# Fitting a nanobody to an acidic kinase surface

How can a binder cover exposed hydrophobic side chains while satisfying the carboxylates beside them? That is the problem posed by this largely helical site on a leucine-rich repeat receptor-like serine/threonine-protein kinase from Pentapetalae.

Target sequence: MAEYGMGKHASPQGDVYSFGVLLLEMVTGKRPTDVLFREGSSLHEWVKSRYPKKLGPIVEEAMVRYAPRDLVPYDRKIWTDVIIELIELGLICTQHNPSTRPTMLDVAHEISLLKQYLCTPSTLLIEQSSTN

Starting nanobody: EVQLVESGGGLVQPGGSLRLSCAASGRLFFRMDLGWFRQAPGKGRELVASIDAIGGSMYYPDSVEGRFTISRDNAKRMVYLQMNSLRAEDTAVYYCAANANGIRFRPEDYWGQGTQVTVSS

Folding the sequences together gives this model.
């Protein structure tokens, strides 16, 4: 209904925040309404308390959900790197202080770079290395 | 791919205040850990303030703790240093710095050209 009126549009900082929550949901497999968060805790704070030293279980669960099976060590590293960077992006987008959040254009650019990184074939990277 | 330009330096009396600004370019600014360094004549560069990209944790050495405040505005691509209760020993060239910690980014520090702060009566 607000979209049809002359009312206020959603703020850019609010759009970034909502996207950040989605990222954290996707990577962790947890919903903001998860029983872990009923007592006023948040998905952001749950993830932040494990960042950076205790991310291992989060990353491994995301690898099981999304990554292809039987990856060679190099491709496995790329997948884990991307998952870690998605966690970081999600944390940055959901920071309490809006002035420390990026713009949606910055976020879109970052997502595009992560997609390119993830989709670079191992054989292309091997060829680049061997030409030097 | 980040360019950093400091401003706001100048001459100030002891006990005075000064605010340094650093304007940055690049869409990856928000991912960067940021800092201010200073270099007095004949000395090495020393960190005087830093702020992490994630969590916003700030660090200050004892020599400036309680007097200097770092802040950032990622949408405007700005980082600031508020300097209060300035002393003669704060006289230095102040540099804005950024570090890209991304695994697919070059692990490299970026530096501005520096701005002179002189504390003298």
């Amino acid at each position: 209904m607000a979209e049809y009126g002359m009312g206020k549009h959603a703020s850019p900082q609010g759009d970034v925040y909502s996207f950040g929550v989605l990222l954290l949901e996707m990577v962790t497999g947890k919903r903001p309404t998860d029983v872990l968060f009923r007592e006023g805790s948040s998905l952001h704070e749950w993830v932040k308390s494990r960042y950076p030293k205790k991310l291992g279980p989060i990353v491994e669960e995301a690898m099981v959900r999304y990554a292809p099976r039987d990856l060679v060590p190099y491709d496995r590293k790329i997948w884990t790197d991307v998952i870690i960077e998605l966690i970081e992006l999600g944390l940055i987008c959901t920071q309490h202080n809006p002035s420390t959040r990026p713009t949606m254009l910055d976020v879109a650019h970052e997502i595009s770079l992560l997609k390119q990184y993830l989709c670079t074939p191992s054989t292309l990277l091997i060829e680049q290395s061997s030409t030097n | 791919e980040v360019q950093l330009v400091e401003s706001g330096g100048g001459l100030v009396q002891p006990g005075g205040s000064l605010r340094l600004s650093c304007a940055a370019s690049g869409r990856l600014f928000f991912r960067m850990d940021l800092g201010w360094f200073r270099q007095a004549p004949g000395k090495g560069r020393e960190l005087v303030a830093s702020i992490d990209a994630i969590g916003g944790s700030m660090y200050y050495p004892d020599s400036v703790e309680g007097r200097f405040t770092i802040s950032r505005d990622n949408a405007k691509r700005m980082v600031y240093l508020q300097m209060n209760s300035l002393r003669a020993e704060d006289t230095a060239v102040y540099y804005c710095a950024a570090n890209a910690n991304g695994i697919r980014f070059r692990p490299e520090d970026y530096w501005g050209q520096g701005t002179q702060v002189t504390v003298s009566s």

All structures and outcomes here are model predictions, with no experiment behind them. Numbering is sequential along each chain, without an antibody scheme. Replacements are always in the binder, and the partners they touch are the target's. Each variant is built from and compared with the incumbent, the best design so far.

## 1. R27->E, F30->L, R31->N

In CDR1, R27 pairs with target D106, F30 lies against L89, I92, P102, D106 and E110, and R31 pairs with E85, E88 and E110. What happens with less positive charge and no ring?

Prediction: The modelled interface deteriorates sharply, leaving no reliable pose. Lost charge pairing and reduced packing may both contribute.

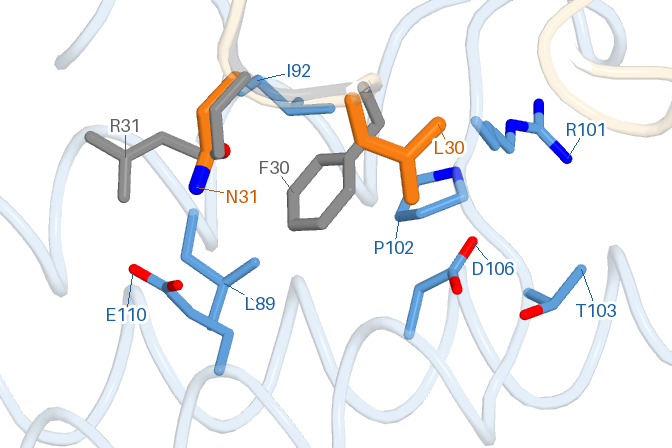
F30->L and R31->N on the earlier pose near target L89, I92 and E110, with old side chains gray, new ones orange and target residues blue. Each close-up shows one of several predicted models, with close polar atoms joined by dashes; some don't hold up in repeat predictions, and the text doesn't count them.

## 2. I54->V, I103->F, R104->G

CDR2's I54 touches target Y51, E88, L91 and I92. In CDR3, I103 touches D81 and E85, while R104 pairs with E85 and E110 and rests on L114 and Y117. How does resizing them play out?

Prediction: The predicted effect is negative. V54 loses E88, and neither F103 nor G104 holds a steady contact. Removing arginine plausibly loosens CDR3.

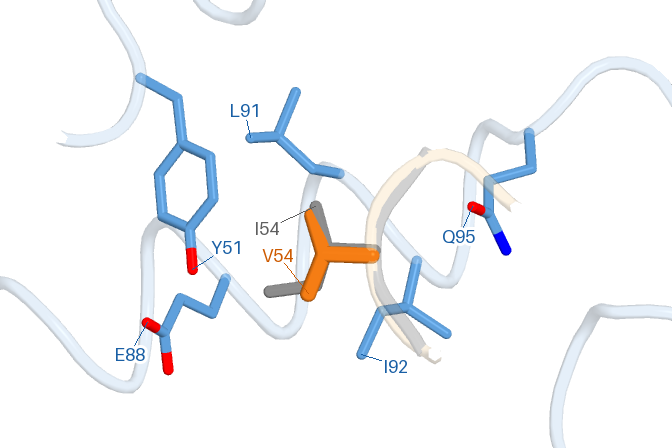
I54->V beside target Y51, E88, L91 and I92.

## 3. F30->N, G55->N

F30 covers the target's L89/I92 patch, and G55's backbone hydrogen-bonds to Q95. Do amides suit these places?

Prediction: The effect is strongly negative, and the binder's placement becomes uncertain. Asparagine probably covers hydrophobic surface poorly and may crowd glycine's position.

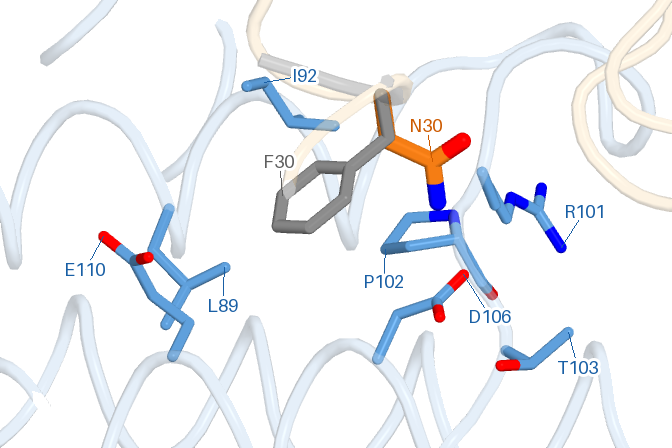
F30->N on the earlier pose near target L89, I92 and P102.

## 4. R31->Y, A53->Y, G55->S, R104->N

Both arginines pair with target glutamates, while the A53 and G55 backbones bond to Q95. Can neutral polar groups serve?

Prediction: The modelled interface deteriorates badly, with no dependable arrangement. The glutamates lose their positive partners, a likely cost, though added CDR2 bulk could also matter.

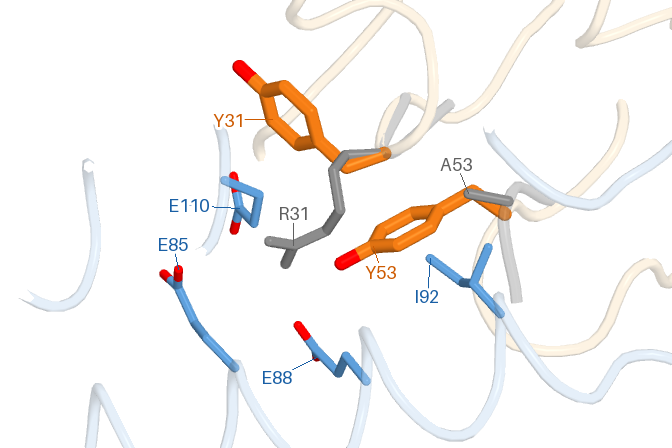
R31->Y and A53->Y on the earlier pose near target E85, E88, I92 and E110.

## 5. R27->T, F30->Y, R31->D, G102->K

R27 and R31 meet target acids, F30 covers L89 and I92, and CDR3's G102 grazes E85. What if the positive charge moves to CDR3?

Prediction: A large negative effect follows, without a trustworthy pose. Aspartate would probably repel the glutamates that R31 attracts.

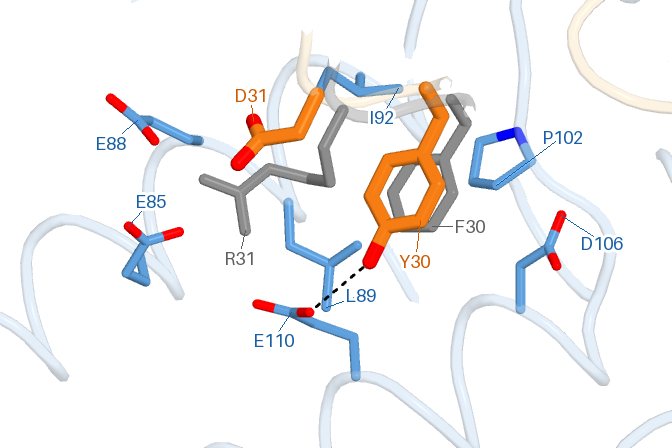
F30->Y and R31->D with target E85, E88, L89, I92 and E110.

## 6. R27->N, F30->Y, R31->H

Can polar side chains take over R27's link to target D106, F30's packing and R31's glutamate pairing?

Prediction: The modelled interface deteriorates severely, and no clear pose emerges. Histidine is mostly neutral at physiological pH, so it probably substitutes poorly for arginine.

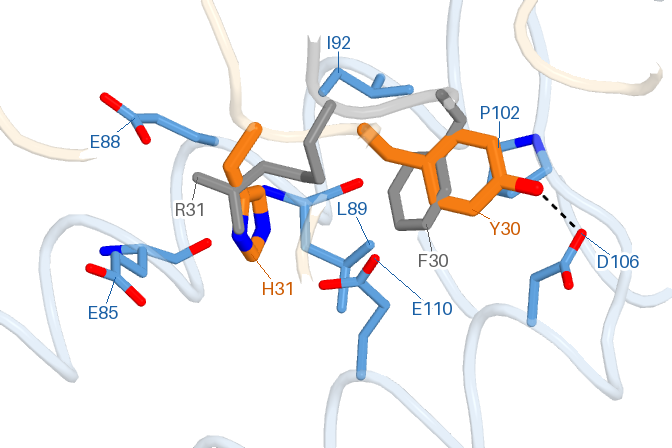
R31->H and F30->Y with target E85, E88, I92 and E110.

## 7. R27->N, F30->R, A53->M

R27 pairs with target D106, F30 touches both acids and hydrophobic residues, and A53's backbone bonds to Q95. Does arginine suit position 30?

Prediction: The effect is strongly negative, with the placement unresolved. Nearby acids may not repay burying a charge against L89 and I92, although the replacements cannot be separated.

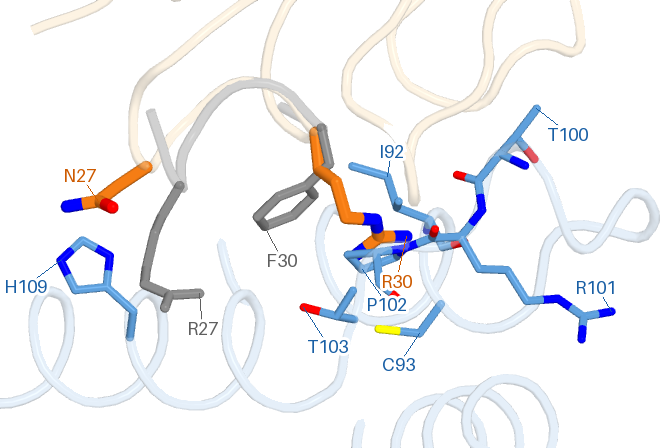
F30->R and R27->N on the earlier pose near target I92, P102 and H109.

## 8. L28->I, R104->W

CDR1's L28 brushes target H109, E110 and L113. R104 combines salt bridges with packing on L114 and Y117. What does a large ring offer there?

Prediction: The modelled interface deteriorates greatly. W104 finds no stable partner, I28 only brushes E110, and binder I103 loses its D81 packing and E85 hydrogen bond, though I54 gains K48. Arginine's charge may help hold CDR3 down.

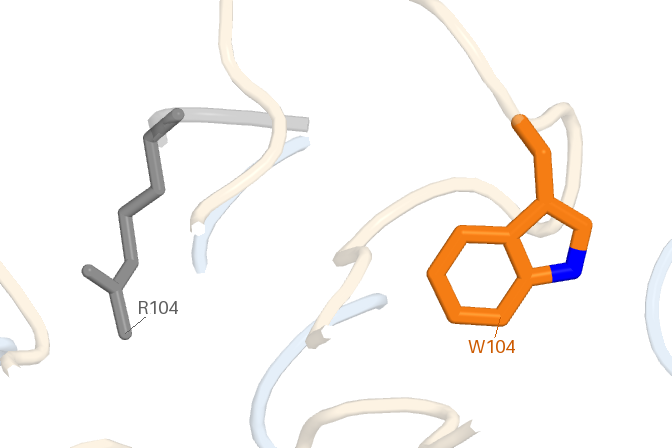
R104->W, with the old binder laid onto the new pose and no target residue near enough to draw.

## 9. F30->W, G102->S

F30 sits against target L89, I92 and P102, and G102 hardly reaches E85. What do a larger ring and a hydroxyl do?

Prediction: The modelled interface improves, making this the incumbent. W30 keeps the same partners and S102 hydrogen-bonds to E85, while binder R27 loses its D106 salt bridge. The new bond may explain the gain, but is not tested alone.

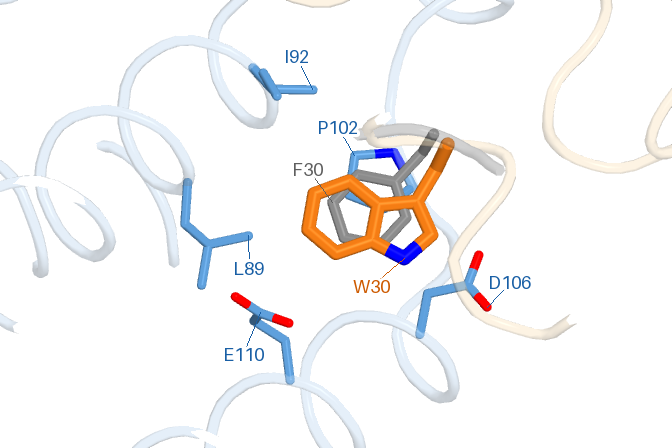
F30->W against target L89, I92, P102, D106 and E110.

## 10. L28->E, R31->L, S102->V

L28 skims target E110 and L113, R31 pairs with the glutamates, and S102 bonds to E85. How does an acid plus extra hydrocarbon fare?

Prediction: The effect is heavily negative. E28 sits near the like-charged E110, L31 packs on I92, and V102 merely packs on E85. Although R104 gains a backbone bond to E85, repulsion and lost polar pairing probably dominate.

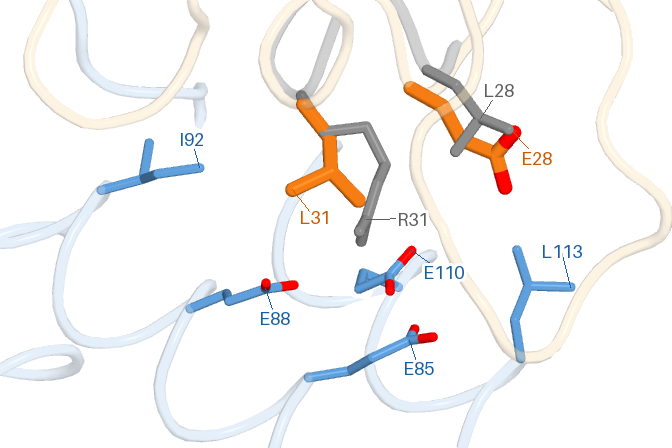
R31->L and L28->E near target E85, E88, I92, E110 and L113.

## 11. W30->Y, R31->K, N99->G, R106->G

W30 covers the hydrophobic patch and R31 pairs with target glutamates, while binder N99 and R106 have no steady partners. What follows from similar chemistry in CDR1 and glycines in CDR3?

Prediction: The modelled interface deteriorates sharply. Y30 hydrogen-bonds to E110 and K31 pairs with E85 and E110, but binder S102 and I103 lose their E85 hydrogen bonds. The glycines may make CDR3 too flexible.

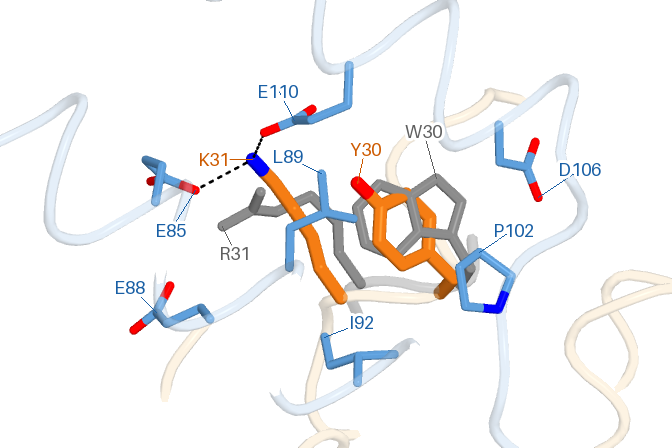
W30->Y and R31->K near target E85, E88, I92 and E110.

## 12. R31->S, I54->F, G55->Y, S102->F

R31 and S102 engage target E85, I54 packs around L91, and G55 bonds to Q95. Is there room for more rings?

Prediction: The effect is strongly negative, and no convincing pose remains. Crowding and the missing charge are both plausible causes.

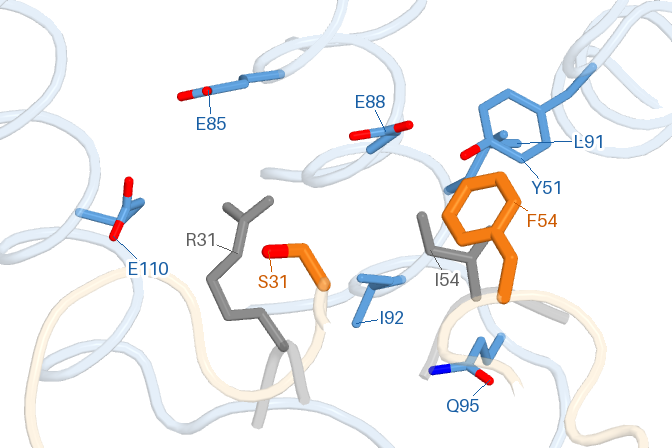
I54->F and R31->S near target Y51, E85, L91 and I92.

## 13. L28->S, I103->F

L28 lightly touches target E110 and L113. I103 packs on D81, I84 and E85, and its backbone bonds to E85. What if one shrinks and the other grows?

Prediction: The modelled interface deteriorates. S28 has no lasting contact, F103 lacks the I84 packing and backbone bond, and binder R104 stops packing on E85. CDR3 may be seated less well.

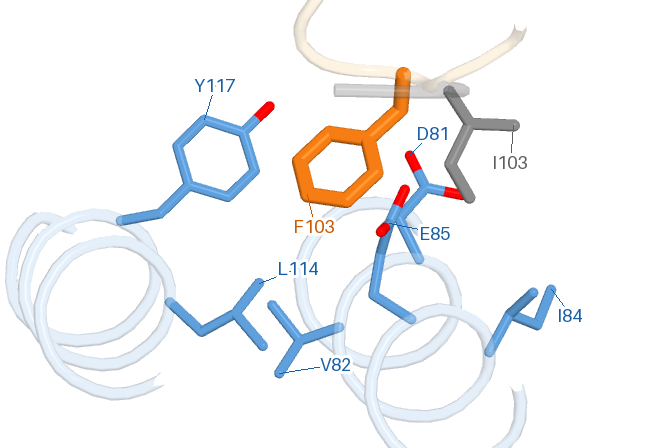
I103->F near target D81, I84 and E85.

## 14. I54->K, G56->Y, R104->Y, R106->N

I54 packs on target L91 and I92, G56 grazes Q95, R104 pairs with E85 and E110, and binder R106 has no steady partner. Can charge shift from CDR3 to CDR2?

Prediction: The negative effect is large, with no credible pose. This variant probably mismatches both places, putting charge against hydrocarbon and removing it from acids.

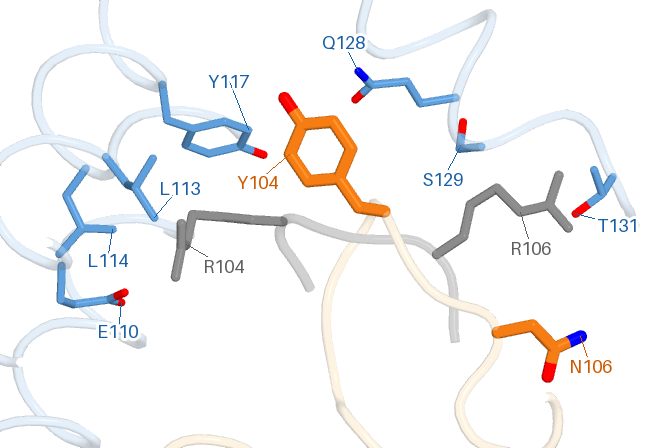
R104->Y and R106->N on the earlier pose near target E110, L114 and Y117.

## 15. W30->F, R31->K, A100->L, I103->F

W30 covers target L89 and I92, R31 pairs with glutamates, I103 lies along D81, I84 and E85, and binder A100 lacks steady contact. How does this combination fare?

Prediction: The effect is positive, and the variant becomes the incumbent. F30 and F103 keep their predecessors' contacts, and K31 pairs with E85 and E110. Binder R27 regains D106, L28 packs on L113, and L100 has no steady partner. K31 and F103 also appear in losing variants, so context seems to matter.

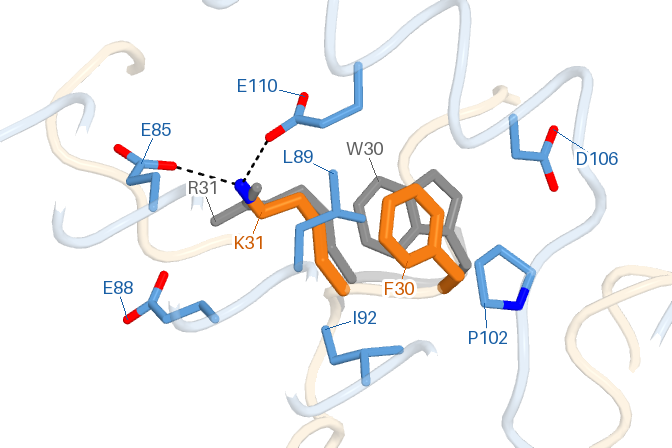
W30->F and R31->K near target E85, L89, I92 and E110.

## 16. I54->V, G56->L, D109->E

I54 touches target Y51, E88, L91 and I92, G56 skims Q95, and binder D109 has no steady partner. What comes of redistributing CDR2's bulk?

Prediction: The modelled interface improves, and all these replacements are kept. V54 retains its partners, L56 packs on Q95 and T100, and binder L28 and K31 now pack on E110. G55 loses its Q95 bond, and E109 makes no steady contact. The added packing may outweigh the lost bond.

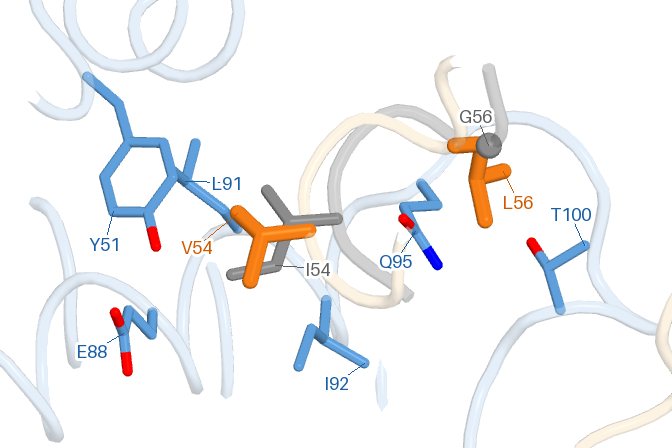
I54->V and G56->L near target Y51, L91, I92, Q95 and T100.

## What the target wants

Variant 16 is the best overall, with a confidently modelled interface predicted to be far better than the start.

Final sequence: EVQLVESGGGLVQPGGSLRLSCAASGRLFFKMDLGWFRQAPGKGRELVASIDAVGLSMYYPDSVEGRFTISRDNAKRMVYLQMNSLRAEDTAVYYCAANLNSFRFRPEEYWGQGTQVTVSS

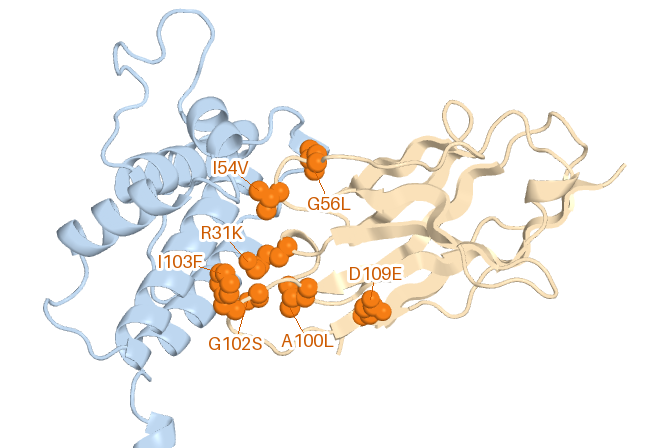
The final complex, with target pale blue, binder pale orange and changed side chains as orange spheres.

The predictions favor positive charge facing the target's acids: lysine or arginine at binder position 31 and arginine at 104 for E85 and E110, with R27 and framework R77 near D106. They favor phenylalanine or tryptophan at 30 over target L89, I92 and P102, and valine or isoleucine at 54 against Y51 and L91.

Around this core, the best model uses leucines at binder positions 28 and 56, serine at 102 to bond with target E85, and phenylalanine at 103 along D81 and I84. Framework N74 hydrogen-bonds to the backbone of target S99 and T100.

The predictions discourage acids in CDR1, a neutral residue at 31, polar residues at 30, and replacing binder G55 or R104. Because replacements always come in groups, these preferences remain inferences.